# Designing a minibinder for a Gemmataceae ASCH domain-containing protein

The target is an ASCH domain-containing protein from Gemmataceae, possibly a single domain of it.

Target sequence: MSRSPSRHSSAVSWALSVRQPWAGLLVAGVKTIELRRWAARHRGWTLIHAAQWPAGEALGWRYVAEAAVRYPRLWELCTLRGGIIGMAELVECVRYTQAGQFAADSSRHLQPPEAFHPGLYGFLFRQPRPLPYYACKGQTFFFPVEGFHTHE

Starting minibinder sequence: MEMTEEEFEEMLKKLEKLVESDSFEEMKSEARETFIKMVRAGVSDKILEKFMERVAKLIKRYRKRKEKKKR

The predicted pose of the binder on its target:
Amino acid sequence: MSRSPSRHSSAVSWALSVRQPWAGLLVAGVKTIELRRWAARHRGWTLIHAAQWPAGEALGWRYVAEAAVRYPRLWELCTLRGGIIGMAELVECVRYTQAGQFAADSSRHLQPPEAFHPGLYGFLFRQPRPLPYYACKGQTFFFPVEGFHTHE
Amino acid sequence: MEMTEEEFEEMLKKLEKLVESDSFEEMKSEARETFIKMVRAGVSDKILEKFMERVAKLIKRYRKRKEKKKR
């Protein structure tokens, strides 16, 4: 009389909505730190949701163009919007309190040193991988996605 | 400057024809190559973003059509 497997450890899959092309860059592992002005309480596997509206800037697209010559699937990932496009494991939340600390991570968050502001947090992701596209509405902060498994 | 609205729309018409002819992989490859050329040519941020918006809409349209035909 087992109602569910013992390894059904997560009833809720948590997602983070990220604007393109940063969502695709994150799922491809070109970007490993996502910046926010709030601290992450969540740790573990995280669904990466590509926001409906893009970032509205060219910086991320320039990273895409550079890498897409070698990795055509990166470009494809960056064209998806309004749904889940992949997953990655959130392993650390760094609070940036000094410009030097922020600048040292520029290769991970992909922002110039001048983008530093007190109160920025960096969400460090590892083991990124794409998932089949799943259309759904995004929400602010980490939000639950029902009926979706991230433990595999 | 070098990119007129007519030139921009002509590029998109080519991609739209590929989507309509079920040449989705070719459309993706053509869009990617065009995008890379635009970035290398120094096309403005606004034009690049507009291009990606239009491509994303084409991809969304194709996926909806494919889902309806899956039955």

All structures and binding effects described here are inferred by computation, and none has been measured.

## Helices 2 and 3 and the loop between them

Does K28→R/V39→K strengthen the binder's hold on the target? No, predicted binding is far weaker than for the template, meaning the best design so far, here the starting one.

Both positions lie on binder helix 2. K28 forms a salt bridge with the target's E76, and V39 rests against the target's A65. The variant cannot be placed reliably on the target, so its contacts are unknown. Arginine preserves the charge at 28, whereas lysine at 39 brings a long, charged side chain to a small nonpolar contact. That makes V39→K the likelier culprit, although this round cannot separate the two.

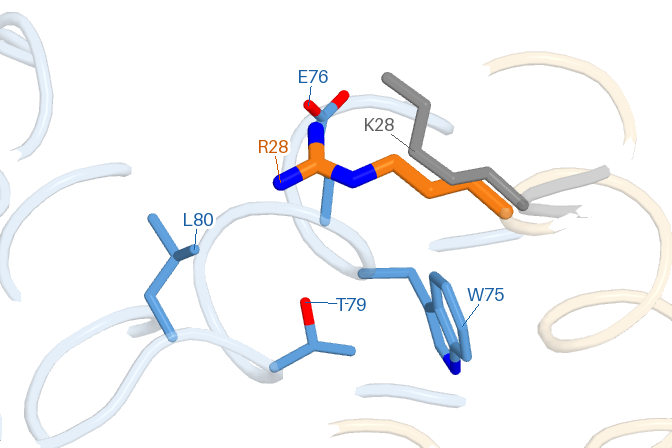
K28→R with the variant laid onto the earlier design's pose, showing the old side chain in gray, the new one in orange and target residues W75, E76, T79 and L80 in blue. Here and below, any dashes link polar atoms that lie close in one sampled model; some don't hold up in repeat predictions, and the text doesn't count them.

Does E49→L disrupt the binder's association with the target? No, association is predicted to be greatly promoted, and this variant becomes the template.

On binder helix 3, E49 lies against the target's G56 and hydrogen bonds to its W61. Leucine gives up that bond and settles against target residues E57 and A58, where a loop runs into a helix. The change probably helps by removing a negative charge near E57 and supplying a nonpolar surface that is easier to bury. A hydrogen bond can be worth losing when the group that makes it is costly to take out of water.

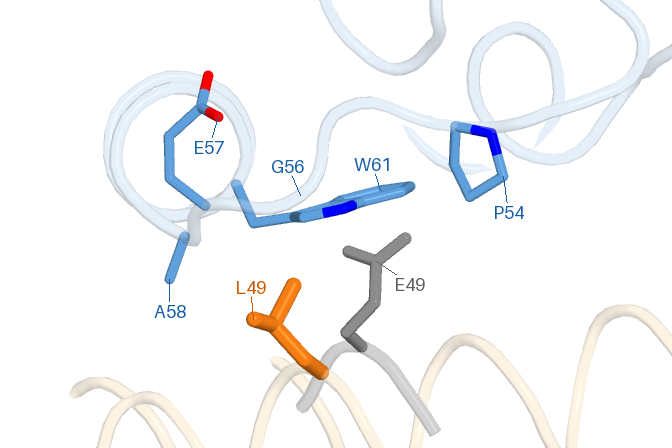
E49→L beside target residues P54, G56, E57, A58 and W61.

Might the S44→D variant be expected to bind more poorly? No, binding should be similar, and the template stays as it is.

S44 sits in the binder loop leading into helix 3 and only grazes the target's R62. An aspartate could in principle pair with that arginine, but D44 makes no lasting contact with the target. An opposite charge in the neighborhood does not guarantee a salt bridge.

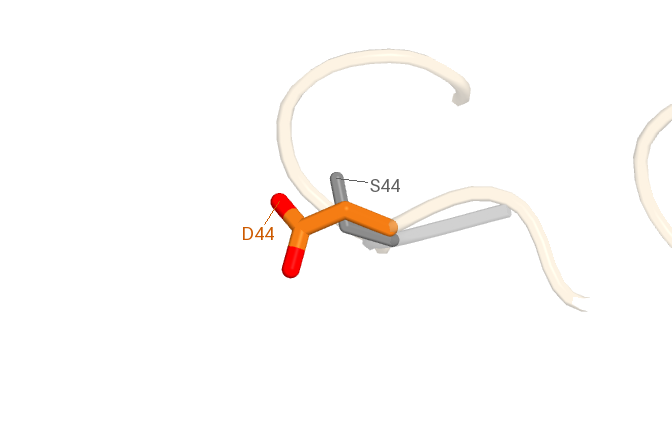
S44→D, with no target residue close enough to be drawn.

Does F35→P/D45→E render the binder less effective? Yes, it is predicted to be far less effective, and neither change is kept.

F35, on binder helix 2, fits among the target's W61, V64, A65 and W75. D45, on helix 3, touches the target's A58 and forms a salt bridge with R62. No dependable binding arrangement emerges for the variant. Proline removes the aromatic ring and lacks the backbone NH that a helix needs, so it may damage both the contact and the helix presenting it. Glutamate keeps the charge at 45 but lengthens its reach, and its share of the loss is unknown.

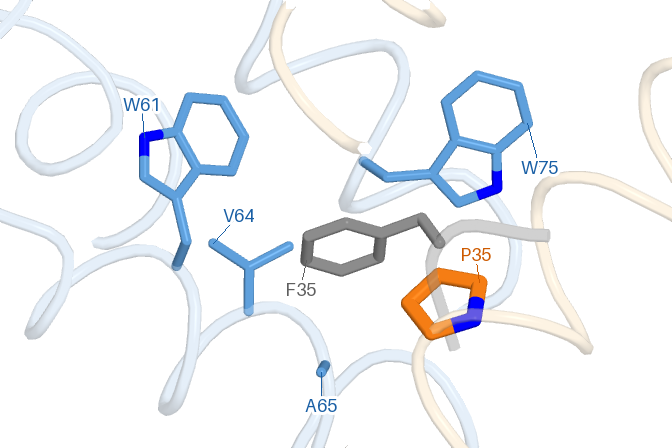
F35→P with target residues W61, V64, A65 and W75.

Would the F35→M variant outcompete the template? Plausibly not; they are predicted to be evenly matched, so F35 stays.

Methionine keeps the contacts with target residues A65 and W75 but loses those with W61 and V64, while the binder's neighboring I36 comes to rest on A65. The ring therefore appears dispensable when another nonpolar, helix-friendly side chain takes its place. This also fits the idea that proline's effect on the backbone mattered in the previous round.

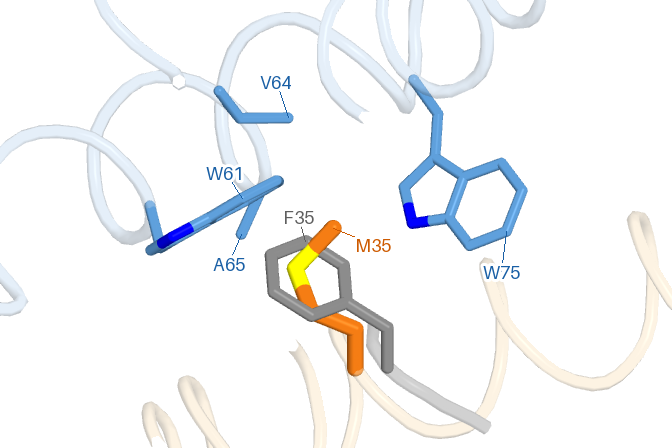
F35→M with target residues W61, V64, A65 and W75.

How would I36→D/V55→E change the interaction? It is predicted to weaken it greatly, and the template is unchanged.

In the template, I36 on binder helix 2 just brushes the target's A68, and V55 on helix 3 leans against the target's W75. The variant has no reliable placement on the target. Both changes put a carboxylate beside a nonpolar surface, where it would probably lose water without gaining a partner. Aspartate is also a poor helix former. Either change, or both, could be responsible.

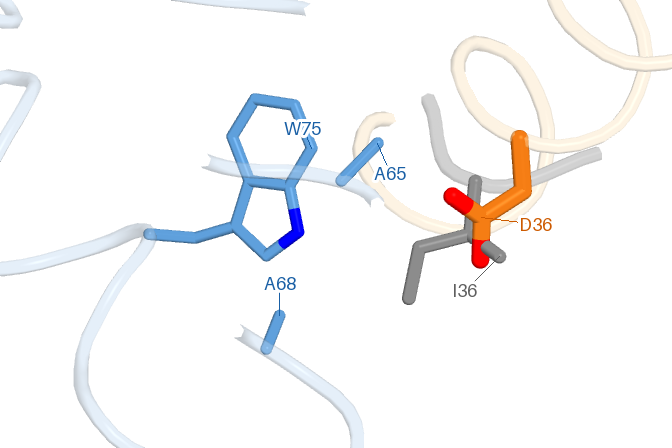
I36→D with target residues A65, A68 and W75.

## Helix 3 along the target's W61 and R81

Does M52→F strengthen the binder's grip? No, binding is predicted to become much weaker, so methionine stays.

The binder's M52 lies against both W61 and W75 of the target. Phenylalanine retains these contacts and also reaches T79, so the pattern of contacts does not explain the loss. One possibility is that flexible methionine adapts to the space by the tryptophans, while a rigid ring touches them only at the price of strain.

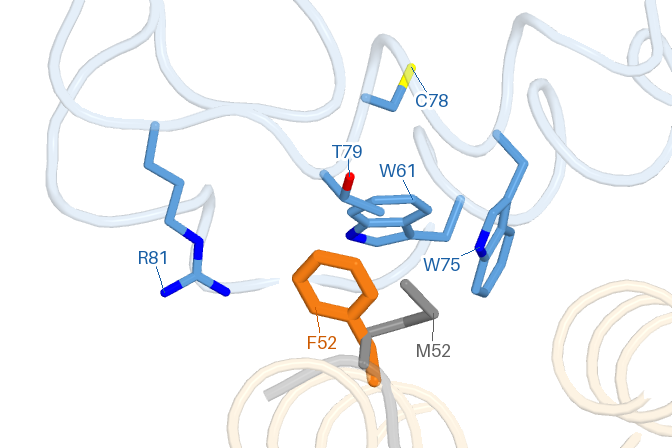
M52→F among target residues W61, W75, C78, T79 and R81.

Does E53→R disrupt association with the target? Yes, the prediction is for weaker association, and the change is dropped.

E53, on binder helix 3, forms a salt bridge with R81 in a target loop. R53 has no stable contact with the target. Reversing the charge removes an attraction and may add repulsion from R81, and either could contribute to the decline.

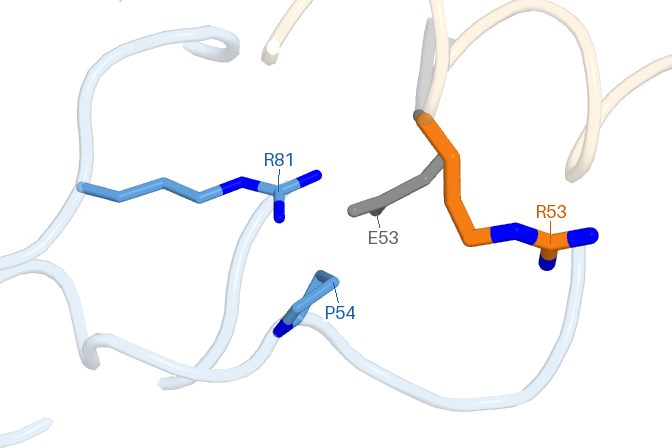
E53→R near target residues P54 and R81.

Might the L48→W variant be expected to bind more poorly? Yes, far poorer binding is expected, and L48 remains.

L48, early in binder helix 3, makes only a glancing contact with the target's R62. That might suggest spare room, yet the tryptophan variant cannot be positioned on the target with confidence. The large indole probably crowds the target helix or disturbs the binder's own packing.

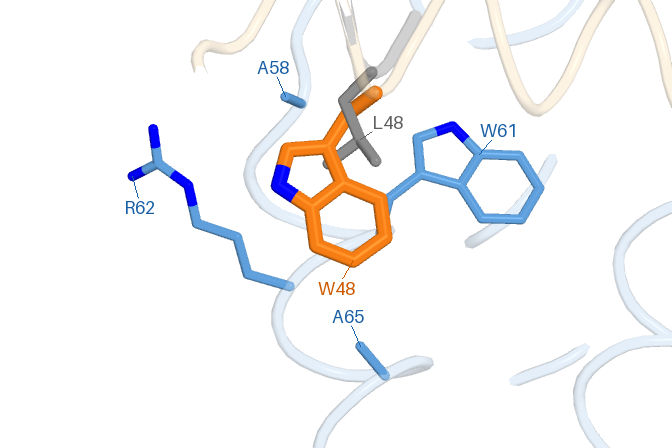
L48→W with target residues A58, W61, R62 and A65.

## Around the target's W75 and T79

Does A31→S render the binder less effective? No, it is predicted to be more effective, and this variant is the new template, with L49 carried along.

A31, on binder helix 2, sits against the target's W75. Serine preserves that contact and adds a hydrogen bond to the same residue, while the binder's R32 gains a contact with the target's A68. The likely advantage is that a hydroxyl supplies a polar partner with very little extra bulk. Even beside a tryptophan, a polar group can pay its way if it finds a bond.

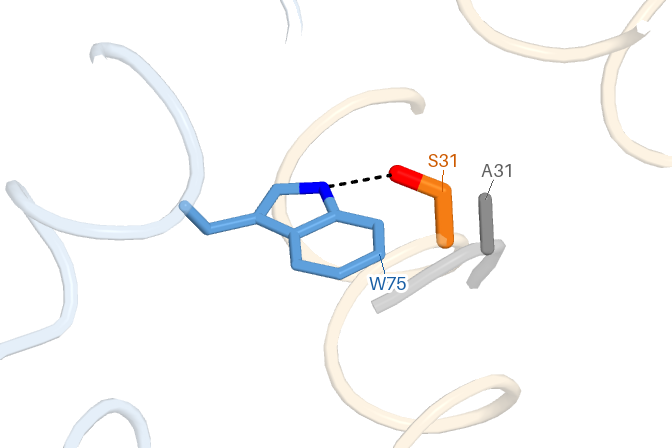
A31→S beside the target's W75.

Would the F8→M/A56→F variant outcompete the template? Yes, it is predicted to bind better, and both changes join L49 and S31 in the template.

Position 8, on binder helix 1, has no persistent target contact before or after. On helix 3, A56 scarcely reaches the target's R81, whereas F56 nestles among P54, W61, T79 and R81. Elsewhere, the binder's F35 gains contact with the target's V64, L48 settles against R62, and V43 makes a backbone hydrogen bond with R62. The binder's R32 loses its side-on contact with A68, and the salt bridge from E53 to the target's R81 disappears.

Filling unused space with the ring at 56 is the natural explanation, but neither change is tested alone, and M8 could act through the fold. The improvement also suggests that the E53 salt bridge is not essential.

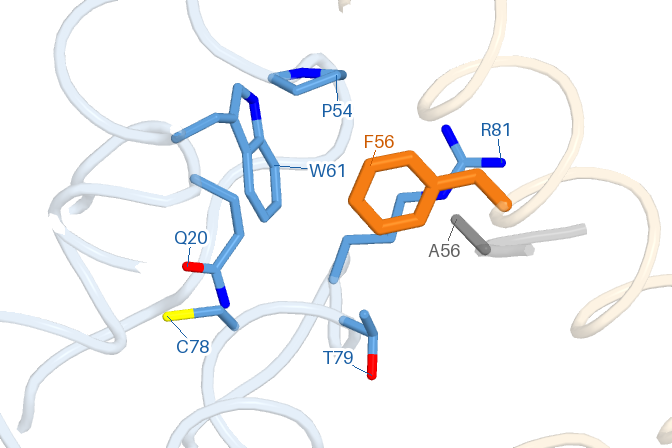
A56→F among target residues Q20, P54, W61, C78, T79 and R81.

How would R32→K/K60→D change the interaction? It likely wouldn't, as predicted binding is about the same, and the template is retained.

R32, on binder helix 2, hydrogen bonds to the backbone of target residues A68 and V69 and lies across P72 and W75. Lysine keeps only the W75 contact, and the binder's I36 parts from V69. On helix 3, K60 has no regular partner, but D60 forms a salt bridge with the target's R81. The binder's F56 also reaches the target's Q20, and its R63 reaches Y133. These gains may offset the losses, or neither may count for much.

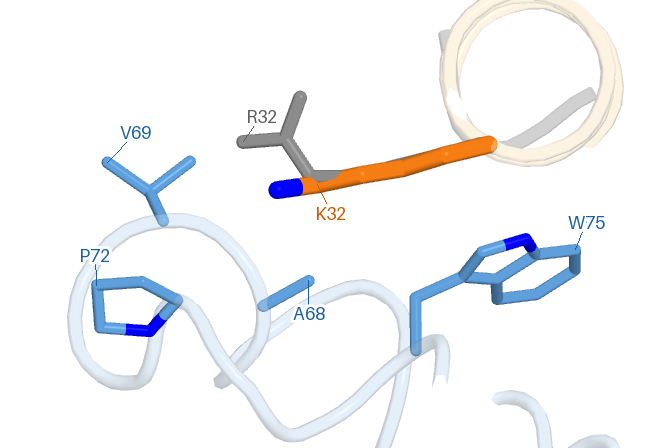
R32→K with target residues A68, V69, P72 and W75.

Does M52→W strengthen how the binder holds the target? No, modelled binding is far weaker, and M52 again stays.

Tryptophan keeps methionine's contacts with the target's W61 and W75, extends to P54 and R81, and hydrogen bonds to the backbone of C78. Around it the interface shifts. The binder's K28 and V39 gain contact with the target's E76 and R62, respectively, and the E53 salt bridge returns. However, K28 loses a backbone hydrogen bond with W75, F35 leaves V64, and F56 leaves P54.

Both aromatic replacements at 52 add contacts of their own yet fare much worse. The inference is that a bulky, rigid side chain here keeps the rest of the binder from seating well.

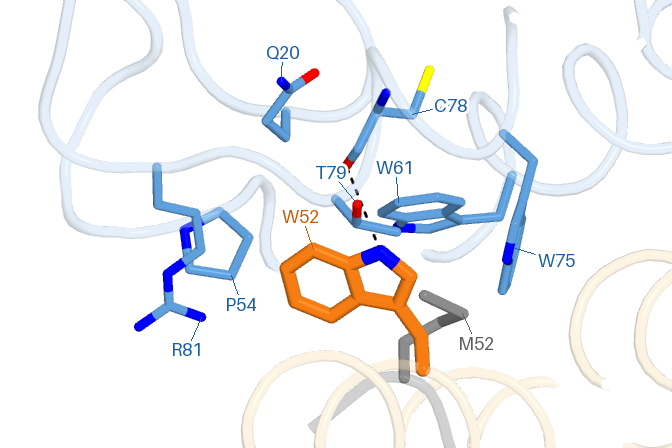
M52→W among target residues Q20, P54, W61, W75, C78, T79 and R81.

## Flanking positions on helices 2 and 3

Does L48→I disrupt the association? No, it is predicted to be essentially unaffected, and the template keeps leucine.

The binder's L48 now rests against the target's R62. Isoleucine does so too and also touches A58 and W61, with no evident benefit. Taken with the tryptophan variant, this suggests that position 48 tolerates a different shape more readily than a much larger size.

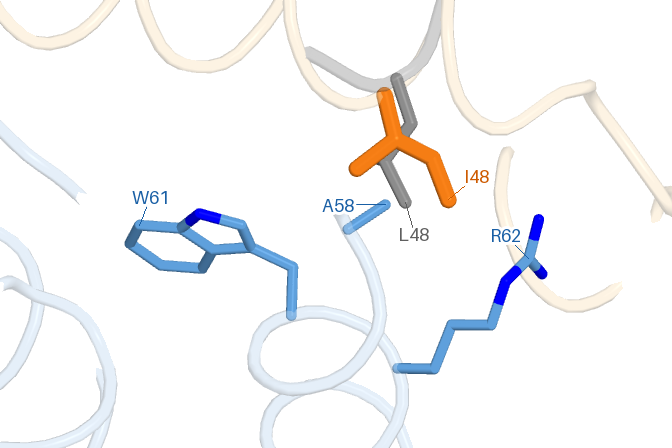
L48→I with target residues A58, W61 and R62.

Might the I59→Q variant be expected to bind more poorly? No, binding should be comparable, and the change is not adopted.

Isoleucine and glutamine both only skim the target's T79 from binder helix 3. The binder's R32 and I36 lose their respective contacts with the target's P72 and V69, at little apparent cost. Position 59 is probably exposed enough to accept either a nonpolar or a neutral polar side chain.

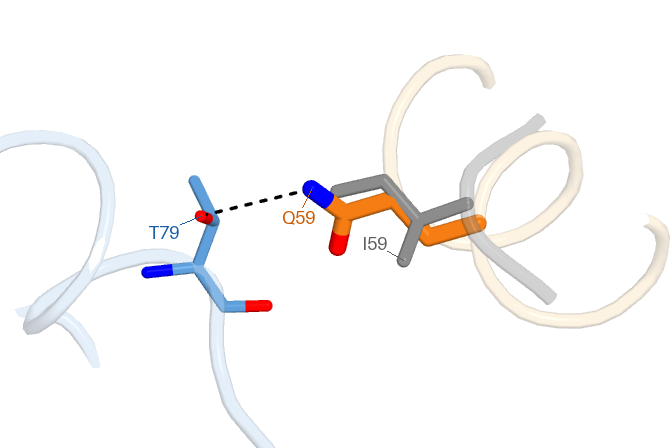
I59→Q beside the target's T79.

Does R32→K/I59→Q render the binder less effective? No, it is predicted to be about equally effective, so the template stands.

As before, the binder's K32 touches the target's W75 but loses arginine's contact with P72 and its hydrogen bonds to the A68 and V69 backbone. The binder's I36 again leaves V69. This time Q59 hydrogen bonds to the target's T79. Since I59→Q alone is neutral and both lysine variants match the template, the extra bonds of R32 appear to contribute little, although compensation remains possible.

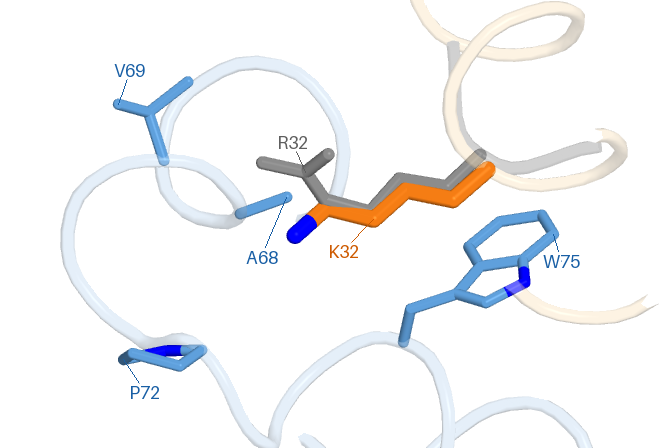
R32→K with target residues A68, V69, P72 and W75.

## What the predictions favor for this target

The best design carries F8→M/A31→S/E49→L/A56→F. It is predicted to bind far better than the starting design, and its interface is modelled with confidence.

Final sequence: MEMTEEEMEEMLKKLEKLVESDSFEEMKSESRETFIKMVRAGVSDKILLKFMERVFKLIKRYRKRKEKKKR

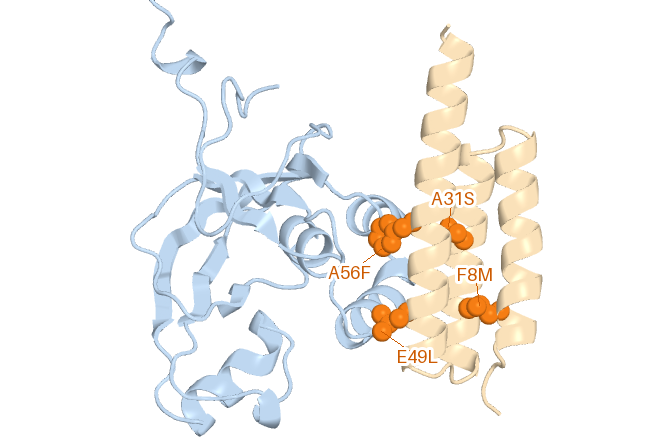
The whole final complex, with the target in pale blue, the binder in pale orange and the side chains that differ from the start as orange spheres.

The predictions favor a mostly nonpolar face, formed by binder helices 2 and 3, covering the target's W61, A65 and W75. Position 52 suits flexible methionine, 35 accepts phenylalanine or methionine, and 48 accepts leucine or isoleucine. Leucine at 49, against the target's E57 and A58, gives the largest predicted gain. Small, polar serine suits position 31 beside W75. Phenylalanine at 56 fills the space by the target's P54, T79 and R81, though its benefit is seen only together with M8.

Around this core, the binder's K28 and D45 keep salt bridges with the target's E76 and R62, whose individual worth is untested. Positions 32, 44, 59 and 60 look tolerant of the changes tried.

The predictions argue against aromatic rings at 52, tryptophan at 48 and arginine at 53. Proline at 35 and charges at 36, 39 or 55 are also best avoided, with the caveat that each is tried only in a pair. Overall, this target appears to reward side chains of the right size and polarity more than added contacts.